The target is a DNA binding HTH domain-containing protein from Acinetobacter.

Target sequence: MNTKVNLPIYTEQQVKAIVRSIIESKDSNIYNEVVQVFEKPLIEELLIQERGNQTRVALRLGLNRGTLRKKLYTHGILNEGNV

Starting antibody Fv, with the heavy and light chains each numbered sequentially: VH: EVQLVESGGGLVQPGGSLRLSCAASGFTLSDYTMNWVRQAPGKGLEWVGEIGNKADNNTTHYAESVKGRFTISRDDSKNSLYLQMNSLKTEDTAVYYCAREVPIKGGDGTYALSLDPWGQGTTVTVSS VL: DIVMTQTPLSLSVTPGQPASISCKSSQSLLDGDGDNELNWVLQKPGQSPQRLIYEASNRFSGVPDRFSGSGSGTDFTLKISRVEAEDVGVYYCMQLLDFITFGQGTKLEIK

Modelled complex:
Amino acid sequence: MNTKVNLPIYTEQQVKAIVRSIIESKDSNIYNEVVQVFEKPLIEELLIQERGNQTRVALRLGLNRGTLRKKLYTHGILNEGNV
Amino acid sequence: EVQLVESGGGLVQPGGSLRLSCAASGFTLSDYTMNWVRQAPGKGLEWVGEIGNKADNNTTHYAESVKGRFTISRDDSKNSLYLQMNSLKTEDTAVYYCAREVPIKGGDGTYALSLDPWGQGTTVTVSS
Amino acid sequence: DIVMTQTPLSLSVTPGQPASISCKSSQSLLDGDGDNELNWVLQKPGQSPQRLIYEASNRFSGVPDRFSGSGSGTDFTLKISRVEAEDVGVYYCMQLLDFITFGQGTKLEIK
Repeated sequence: MNTKVNLPIYTEQQVKAIVRSIIESKDSNIYNEVVQVFEKPLIEELLIQERGNQTRVALRLGLNRGTLRKKLYTHGILNEGNV
Repeated sequence: EVQLVESGGGLVQPGGSLRLSCAASGFTLSDYTMNWVRQAPGKGLEWVGEIGNKADNNTTHYAESVKGRFTISRDDSKNSLYLQMNSLKTEDTAVYYCAREVPIKGGDGTYALSLDPWGQGTTVTVSS
Repeated sequence: DIVMTQTPLSLSVTPGQPASISCKSSQSLLDGDGDNELNWVLQKPGQSPQRLIYEASNRFSGVPDRFSGSGSGTDFTLKISRVEAEDVGVYYCMQLLDFITFGQGTKLEIK
């Protein structure tokens, strides 16, 4: 059973539309903005699948756990609280 | 102000057990990954282990030197962190610190990680 | 485990003179965003550790600008441009990329 699918042409057009929207809304730092738009939902979906286990999510992403933790704060998934 | 205070250190014989406490004030302890770090007399700092925040389901990790003998836990109602030490050895003699993993917001809106605050430490002596 | 190696382990400096401490890691400390997950901490005599530098080169608030950190990947340096009496203590590099590991420490003394 193949669990991976190729992206259809209309899905590629939808990704391009998202990218265009980001470019139009920002004057600078566009590379990071595009990465963040996709990175956040990727992490959120994995957190759901792994039931919050950050070590498991980091492993599946190919990231060190410290790196994942930084991204959780950057994306507002974790809040800094009283620092 | 944020603060950590360790307690529960003392003299214990090899093979004995001891439970350390770390009381937090000025912040909600369960929002952060917490660490135990120890320092043997005249030696450097050594990481002992961590307990993840509530969002990480309090997942724990330990240094190999203490794995299977030490257990880190948290009591949210007392805003306190614990280190249960069993089967103690003379090489476990050290000052034990608790420390909070804390985010640092950069000027670009991204975050870095650090340890702050540190407690003042509690001394454990394992005498053969 | 990521092994951190500091040199020298002891340093005796005349007040007003510079000091330099090296820290090397067994693996690159660069994360996926190009940031080095390396902190420097100071433990003054009789005190608990206190933070100095994060991400290799950024001073924490209240840290004098005579402290500077540099380096990337596996090689890092902490420099004190003009050592003062209050700088006495043990300096540790600390990685936070994959759990936590400390260097052996560098004891700074005044001559």

Every structure and binding outcome here comes from prediction, not from experiment.

## Step 1: Light 37 and 99

Light Glu37Asp shortens a residue that salt-bridges to target Lys70, and light Phe99Pro removes a ring resting on target Arg65. Taken together, the edits appear binding-neutral in the prediction, so the starting design remains the baseline, the best so far. Asp37 keeps the bridge. Pro99 makes no lasting contact, but heavy His61 now meets target Arg65, which may compensate.

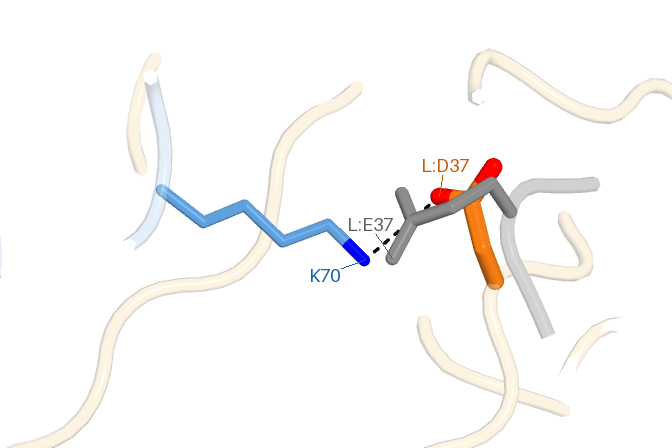
Light Glu37Asp beside target Lys70, with the old side chain gray, the new one orange and the target blue. Only one of the repeated predictions is pictured each time, with dashes for its possible hydrogen bonds; the text follows the consensus of the predictions, so the two can differ.

## Step 2: Heavy 103 and light 99

Heavy Pro103Val changes a residue nestled against target Tyr73, Glu80 and Val83, while light Phe99Lys replaces the ring on target Arg65. In this variant, the predicted interaction is greatly weakened. No reliable bound structure emerges, so contacts cannot explain the loss, though a lysine beside an arginine could be repelled.

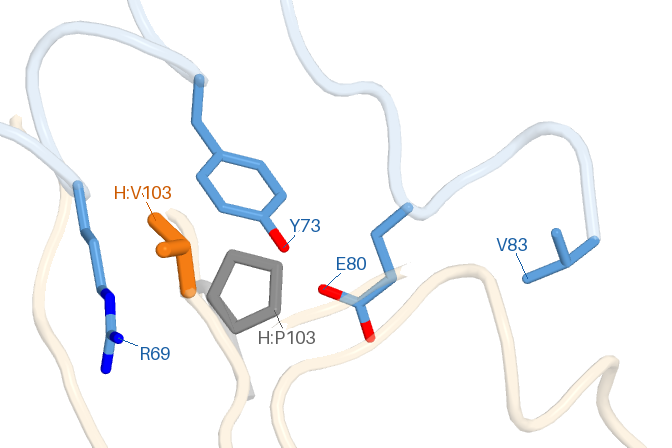
Heavy Pro103Val with target Tyr73, Glu80 and Val83.

## Step 3: Heavy 56 and light 35

Heavy Asp56Asn and light Asp35Met each remove a negative charge. Asp56 hydrogen-bonds to the backbone of target Gln54, and Asp35 pairs with target Lys70. The result is predicted to be a far looser binder than the baseline. Its placement is uncertain, but losing two acids plausibly hurts against such a basic surface.

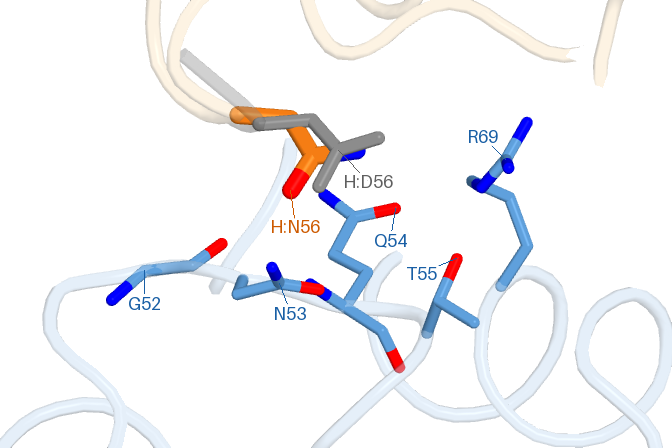
Heavy Asp56Asn, laid onto the baseline's pose, near target Asn53, Gln54 and Thr55.

## Step 4: Heavy 33 and 53

Heavy Thr33Trp replaces a hydrogen-bond partner of target Arg69, and heavy Asn53Ser shortens a residue that grazes target Gln54 and Leu78. After these edits, the binder is expected to bind more loosely. Trp33 lies against target Gln54 and Arg69 without the hydrogen bond, and heavy Asp56 loses its bond to the Gln54 backbone. The bulky indole may disturb its neighbors, although Ser53 could also be responsible.

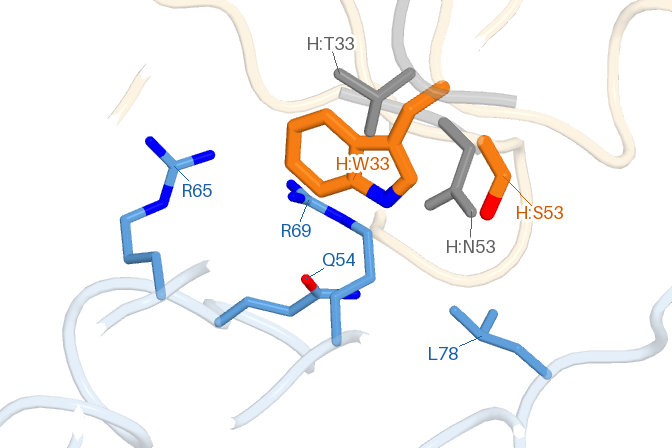
Heavy Thr33Trp and Asn53Ser with target Gln54, Arg65, Arg69 and Leu78.

## Step 5: Heavy 27 and 56

Heavy Phe27Leu alters a residue that just reaches target Asn82, and heavy Asp56Tyr replaces the acid bonded to target Gln54. Edited this way, the binder is predicted to bind much less strongly. The modelled complex is too uncertain to interpret. Still, both variants lacking Asp56 fare badly, suggesting that a small acid matters there.

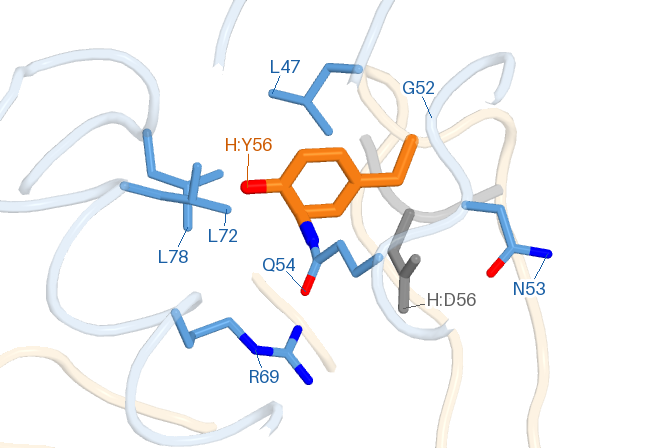
Heavy Asp56Tyr among target Gly52, Asn53, Gln54 and Arg69.

## Step 6: Heavy 33 and 55

Heavy Thr33Phe removes the hydroxyl bonded to target Arg69. Heavy Ala55Met extends a residue that only skims target Gly52, Gln54 and Leu78. Together, the edits appear to favor binding in the prediction, and both enter the baseline.

Phe33 rests against target Gln54 and Arg69, while Met55 reaches target Ile77 and Leu78. The flexible methionine probably buries this hydrophobic patch, and Phe33, unlike tryptophan, leaves the backbone bond of heavy Asp56 intact. Either edit could supply the gain.

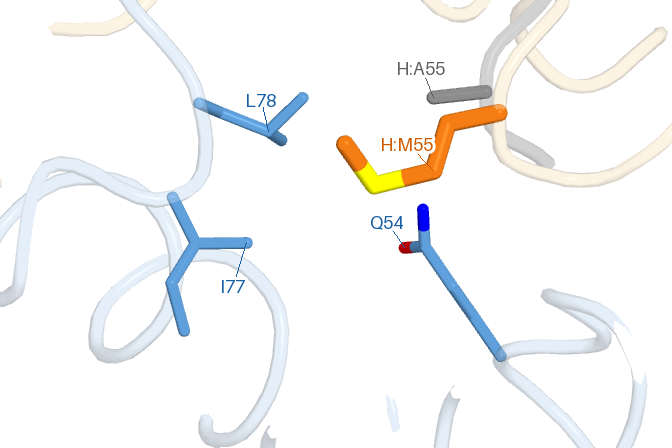
Heavy Ala55Met with target Gln54, Ile77 and Leu78.

## Step 7: Heavy 103 and 113

Heavy Pro103Lys and Leu113Asn make two nonpolar neighbors of target Tyr73 polar. Pro103 also touches target Glu80 and Val83, and Leu113 touches target Gly66 and Lys70. In this variant, the computed interaction is much weaker. There is no dependable pose to inspect, but losing the nonpolar cover around Tyr73 is a plausible cause.

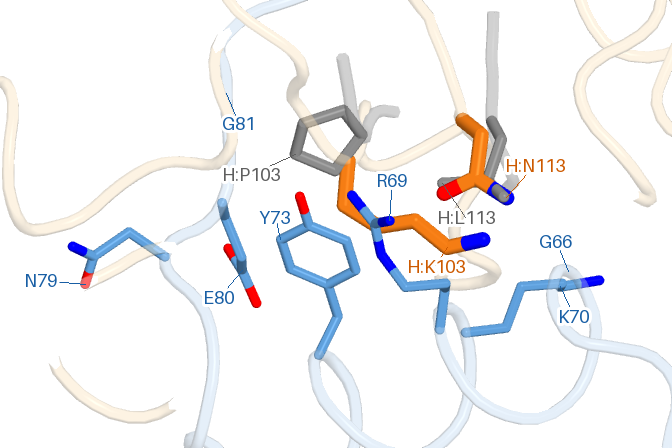
Heavy Pro103Lys and Leu113Asn with target Gly66, Lys70, Tyr73 and Glu80.

## Step 8: Heavy 57 and light 97

The edits are heavy Asn57Tyr and light Leu97Tyr. Asn57 hydrogen-bonds to the backbone of target Arg51, while Leu97 touches target Asn64 and shares a backbone bond with target Gly66. The resulting binder is predicted to be far looser than the baseline. Tyr97 keeps both contacts, but Tyr57 leans on target Arg51 and Gly52 without the hydrogen bond. That trade may be costly, as may light Asp31 losing touch with target Thr67.

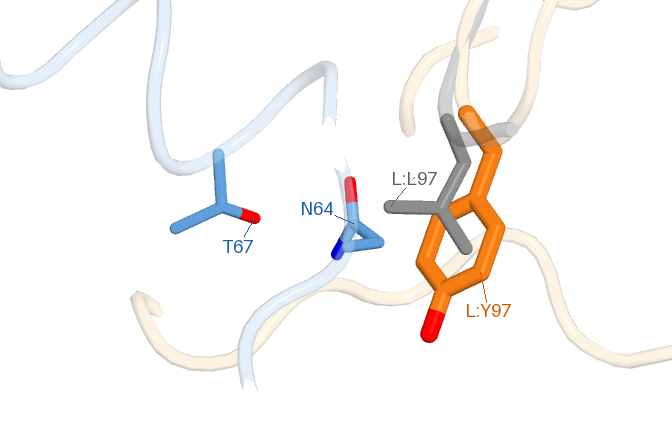
Light Leu97Tyr beside target Asn64 and Thr67.

## Step 9: Heavy 111 and light 35

Heavy Tyr111Lys removes a ring set against target Tyr73, Thr74 and Glu80, and light Asp35Glu lengthens an acid paired with target Lys70. After the edits, the binder is expected to hold more loosely. Lys111 makes only a backbone hydrogen bond to target Lys70, which Glu35 hardly contacts. The lost aromatic packing probably matters, perhaps along with the broken salt bridge.

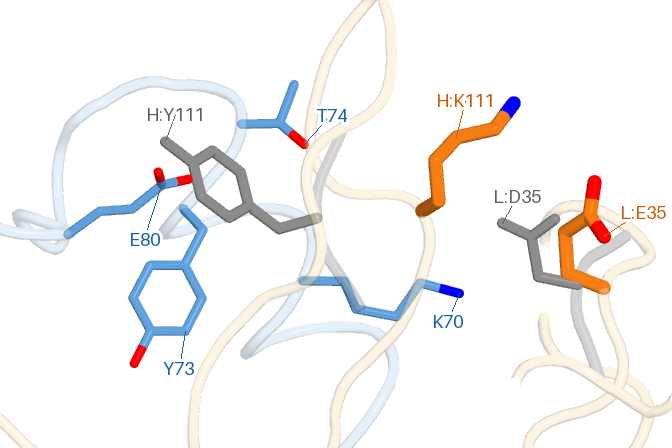
Heavy Tyr111Lys and light Asp35Glu with target Lys70, Tyr73, Thr74 and Glu80.

## Step 10: Light 32 and 37

Light Gly32Val adds a side chain where glycine brushes target Thr67, and light Glu37Ser removes an acid bridged to target Lys70. With these edits, the binder is predicted to bind more strongly, and both are carried forward.

Val32 meets target Leu63, and Ser37 hydrogen-bonds to target Lys70. Light Asp35 also loses its bridge to that lysine. The new hydrophobic contact may drive the gain, and with light Asp31 and Glu55 still paired to Lys70, further acids may be dispensable.

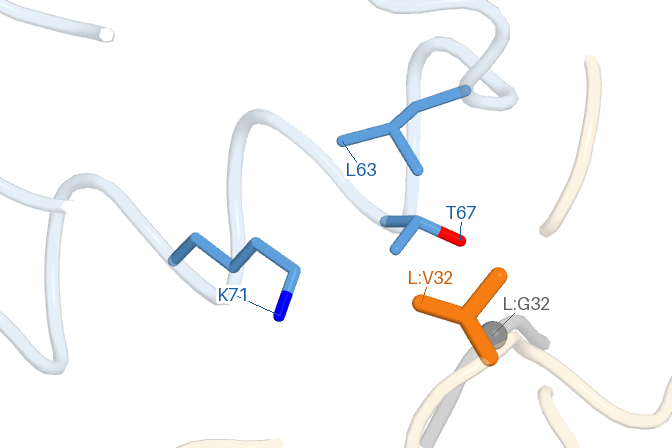
Light Gly32Val with target Leu63, Thr67 and Lys71.

## Step 11: Heavy 57 and 111

Heavy Asn57Tyr again replaces the partner of the target Arg51 backbone. Heavy Tyr111Ile removes the ring that touches target Tyr73 and Thr74 and hydrogen-bonds to target Glu80. In this variant, the modelled interaction is greatly weakened. Tyr57 again touches without bonding, Ile111 reaches only Tyr73, and the heavy chain's hydrogen bonds to target Asn82 disappear. Each position has featured in an earlier loss, so both edits may contribute.

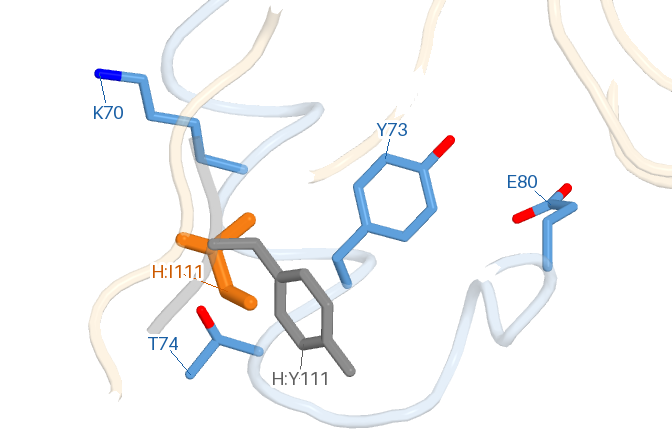
Heavy Tyr111Ile with target Tyr73, Thr74 and Glu80.

## Step 12: Heavy 33 and 55 again

Heavy Phe33Asp puts an acid where the ring meets target Gln54 and Arg69, and heavy Met55Ser shortens the side chain on target Ile77 and Leu78. The result is computed to be a far looser binder than the baseline. Asp33 gains salt bridges to target Arg65 and Arg69, but Ser55 largely leaves the hydrophobic patch, and contacts with target Asn82 and Val83 thin out. The new charge pairs apparently cannot repay those losses.

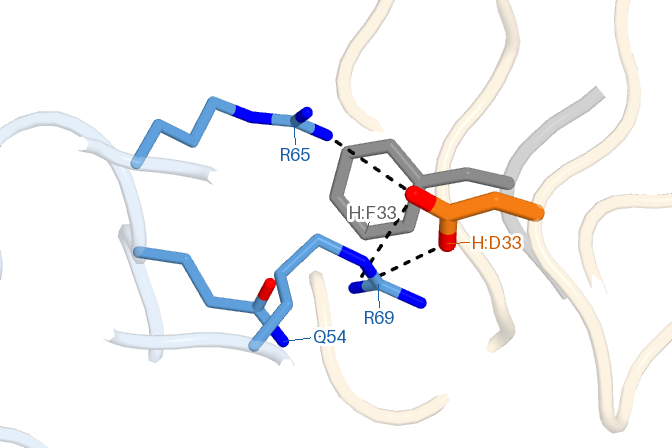
Heavy Phe33Asp with target Gln54, Arg65 and Arg69.

## Step 13: Heavy 53 and 59

Heavy Asn53Asp adds charge to a residue that hydrogen-bonds to target Gln54 in the baseline. Heavy Thr59His enlarges one that scarcely reaches the target's own Asn53. After these edits, the binder is expected to bind tighter, and it becomes the baseline.

Asp53 keeps the Gln54 bond and adds a salt bridge to target Arg69. His59 rests on target Asn53 and hydrogen-bonds to it. Heavy Phe33 also gains target Arg65, and heavy Met55 gains target Leu47. The pair probably helps by adding polar bonds while the nonpolar packing stays in place.

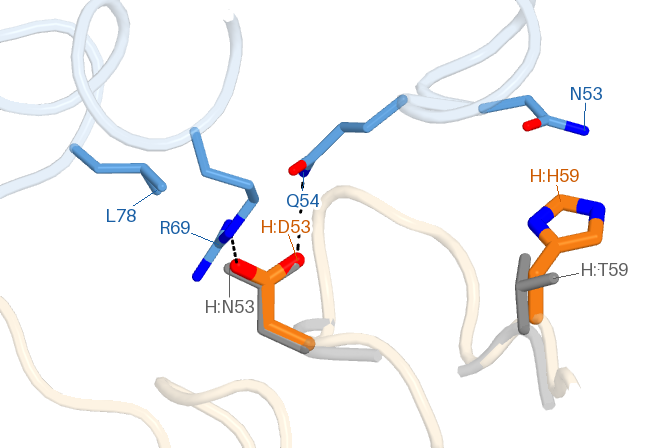
Heavy Asn53Asp and Thr59His with target Asn53, Gln54 and Arg69.

## Step 14: Heavy 55 and light 99

Heavy Met55Leu changes the residue spanning target Leu47, Ile77 and Leu78, and light Phe99Asp replaces the ring on target Arg65. So edited, the binder is predicted to bind less strongly. Leu55 retains only Leu78. Asp99 salt-bridges to Arg65, but heavy Phe33 loses contact with that arginine. Branched leucine seems to lack methionine's reach, and again a new salt bridge does not rescue the pair.

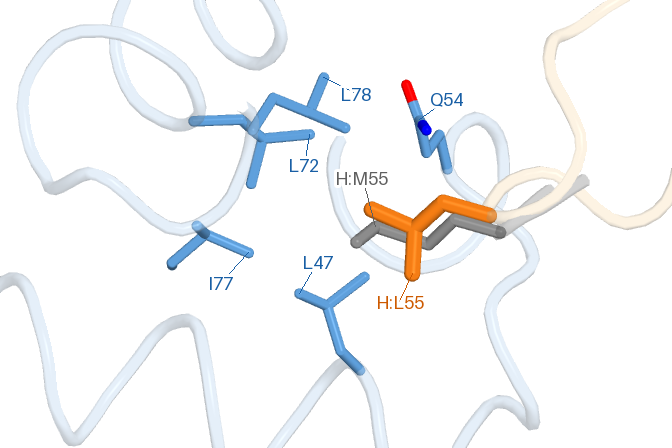
Heavy Met55Leu with target Leu47, Ile77 and Leu78.

## Step 15: Heavy 33 and 59

Heavy Phe33Thr and His59Thr restore two starting residues. Phe33 touches target Gln54, Arg65 and Arg69, and His59 bonds to target Asn53. Taken together, the reversions appear to disfavor binding in the prediction. Thr33 offers only a hydrogen bond to Arg69, and Thr59 falls almost out of contact. At least one of the rings therefore seems useful, probably by covering more surface.

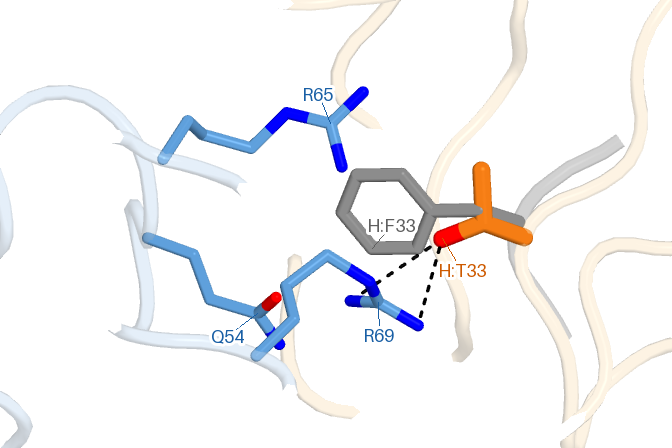
Heavy Phe33Thr with target Gln54, Arg65 and Arg69.

## Step 16: Heavy 32 and 103

Heavy Tyr32Asn shortens a residue bonded to the backbones of target Glu80 and Asn82. Heavy Pro103Val replaces the proline against target Tyr73, Glu80 and Val83. In this variant, the predicted interaction is weakened. Asn32 has no stable contact, Val103 misses Val83, and other bonds to Asn82 vanish, suggesting a poorer grip on the target's tail. The drop is milder than with the same valine in step 2, casting suspicion on light Lys99 there, although the baselines differ.

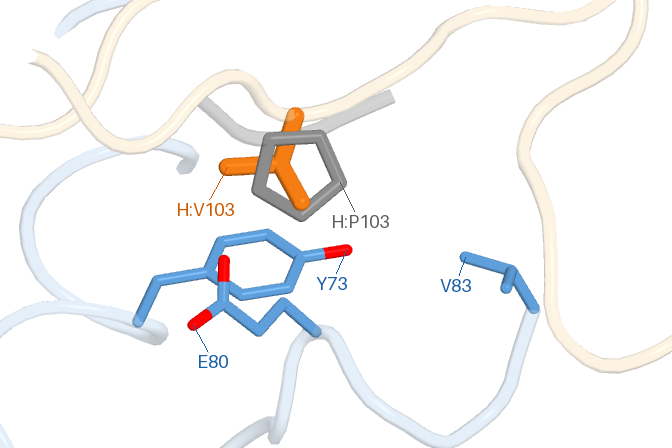
Heavy Pro103Val beside target Tyr73, Glu80 and Val83.

## Step 17: Heavy 103 and 105

Heavy Pro103Tyr puts a large ring at the contact with target Tyr73, Glu80 and Val83, and heavy Lys105Tyr replaces a residue that grazes Glu80. The resulting binder is predicted to be looser than the baseline. Tyr103 keeps only Tyr73, and Tyr105 finds no consistent partner. Heavy Tyr32 and Val102 lose contacts with target Glu80 and Val83, respectively, so compact proline probably seats the tail better.

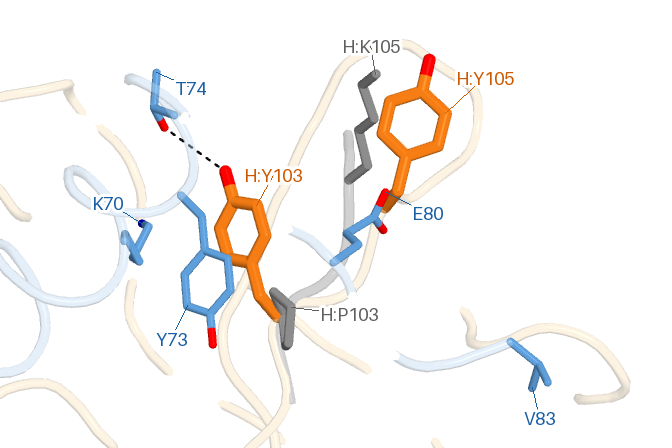
Heavy Pro103Tyr and Lys105Tyr with target Tyr73, Glu80 and Val83.

## What the predictions favor

The best design comes from step 13 and is predicted to bind far better than the start. It carries heavy Thr33Phe, Asn53Asp, Ala55Met and Thr59His, plus light Gly32Val and Glu37Ser.

Its sequence: VH: EVQLVESGGGLVQPGGSLRLSCAASGFTLSDYFMNWVRQAPGKGLEWVGEIGDKMDNNHTHYAESVKGRFTISRDDSKNSLYLQMNSLKTEDTAVYYCAREVPIKGGDGTYALSLDPWGQGTTVTVSS VL: DIVMTQTPLSLSVTPGQPASISCKSSQSLLDVDGDNSLNWVLQKPGQSPQRLIYEASNRFSGVPDRFSGSGSGTDFTLKISRVEAEDVGVYYCMQLLDFITFGQGTKLEIK

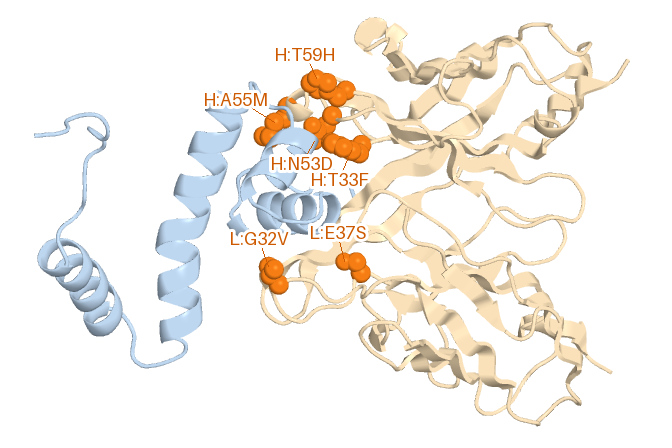
The whole final complex, with the target pale blue, the binder pale orange and side chains that differ from the start as orange spheres.

Because the edits come in pairs, preferences at single positions are inferences. The predictions favor broad packing: phenylalanine at heavy 33 against target Arg65 and Arg69, a long, flexible methionine at heavy 55 across target Leu47, Ile77 and Leu78, and a small hydrophobic residue at light 32 beside target Leu63. Heavy Pro103, Tyr111 and Leu113 are best kept around target Tyr73, with heavy Tyr32 bonding to the tail.

Around that packing, they favor short acids at heavy 53 and 56, and hydrogen bonds from heavy Asn57 and His59. Light Asp31, Asp33 and Glu55, never edited here, pair with target Lys70 or Lys71, while a neutral serine serves at light 37.

They disfavor trading packing for salt bridges, putting tyrosine at heavy 56 or 57, replacing heavy Pro103 or Tyr111, and probably placing a positive charge beside target Arg65.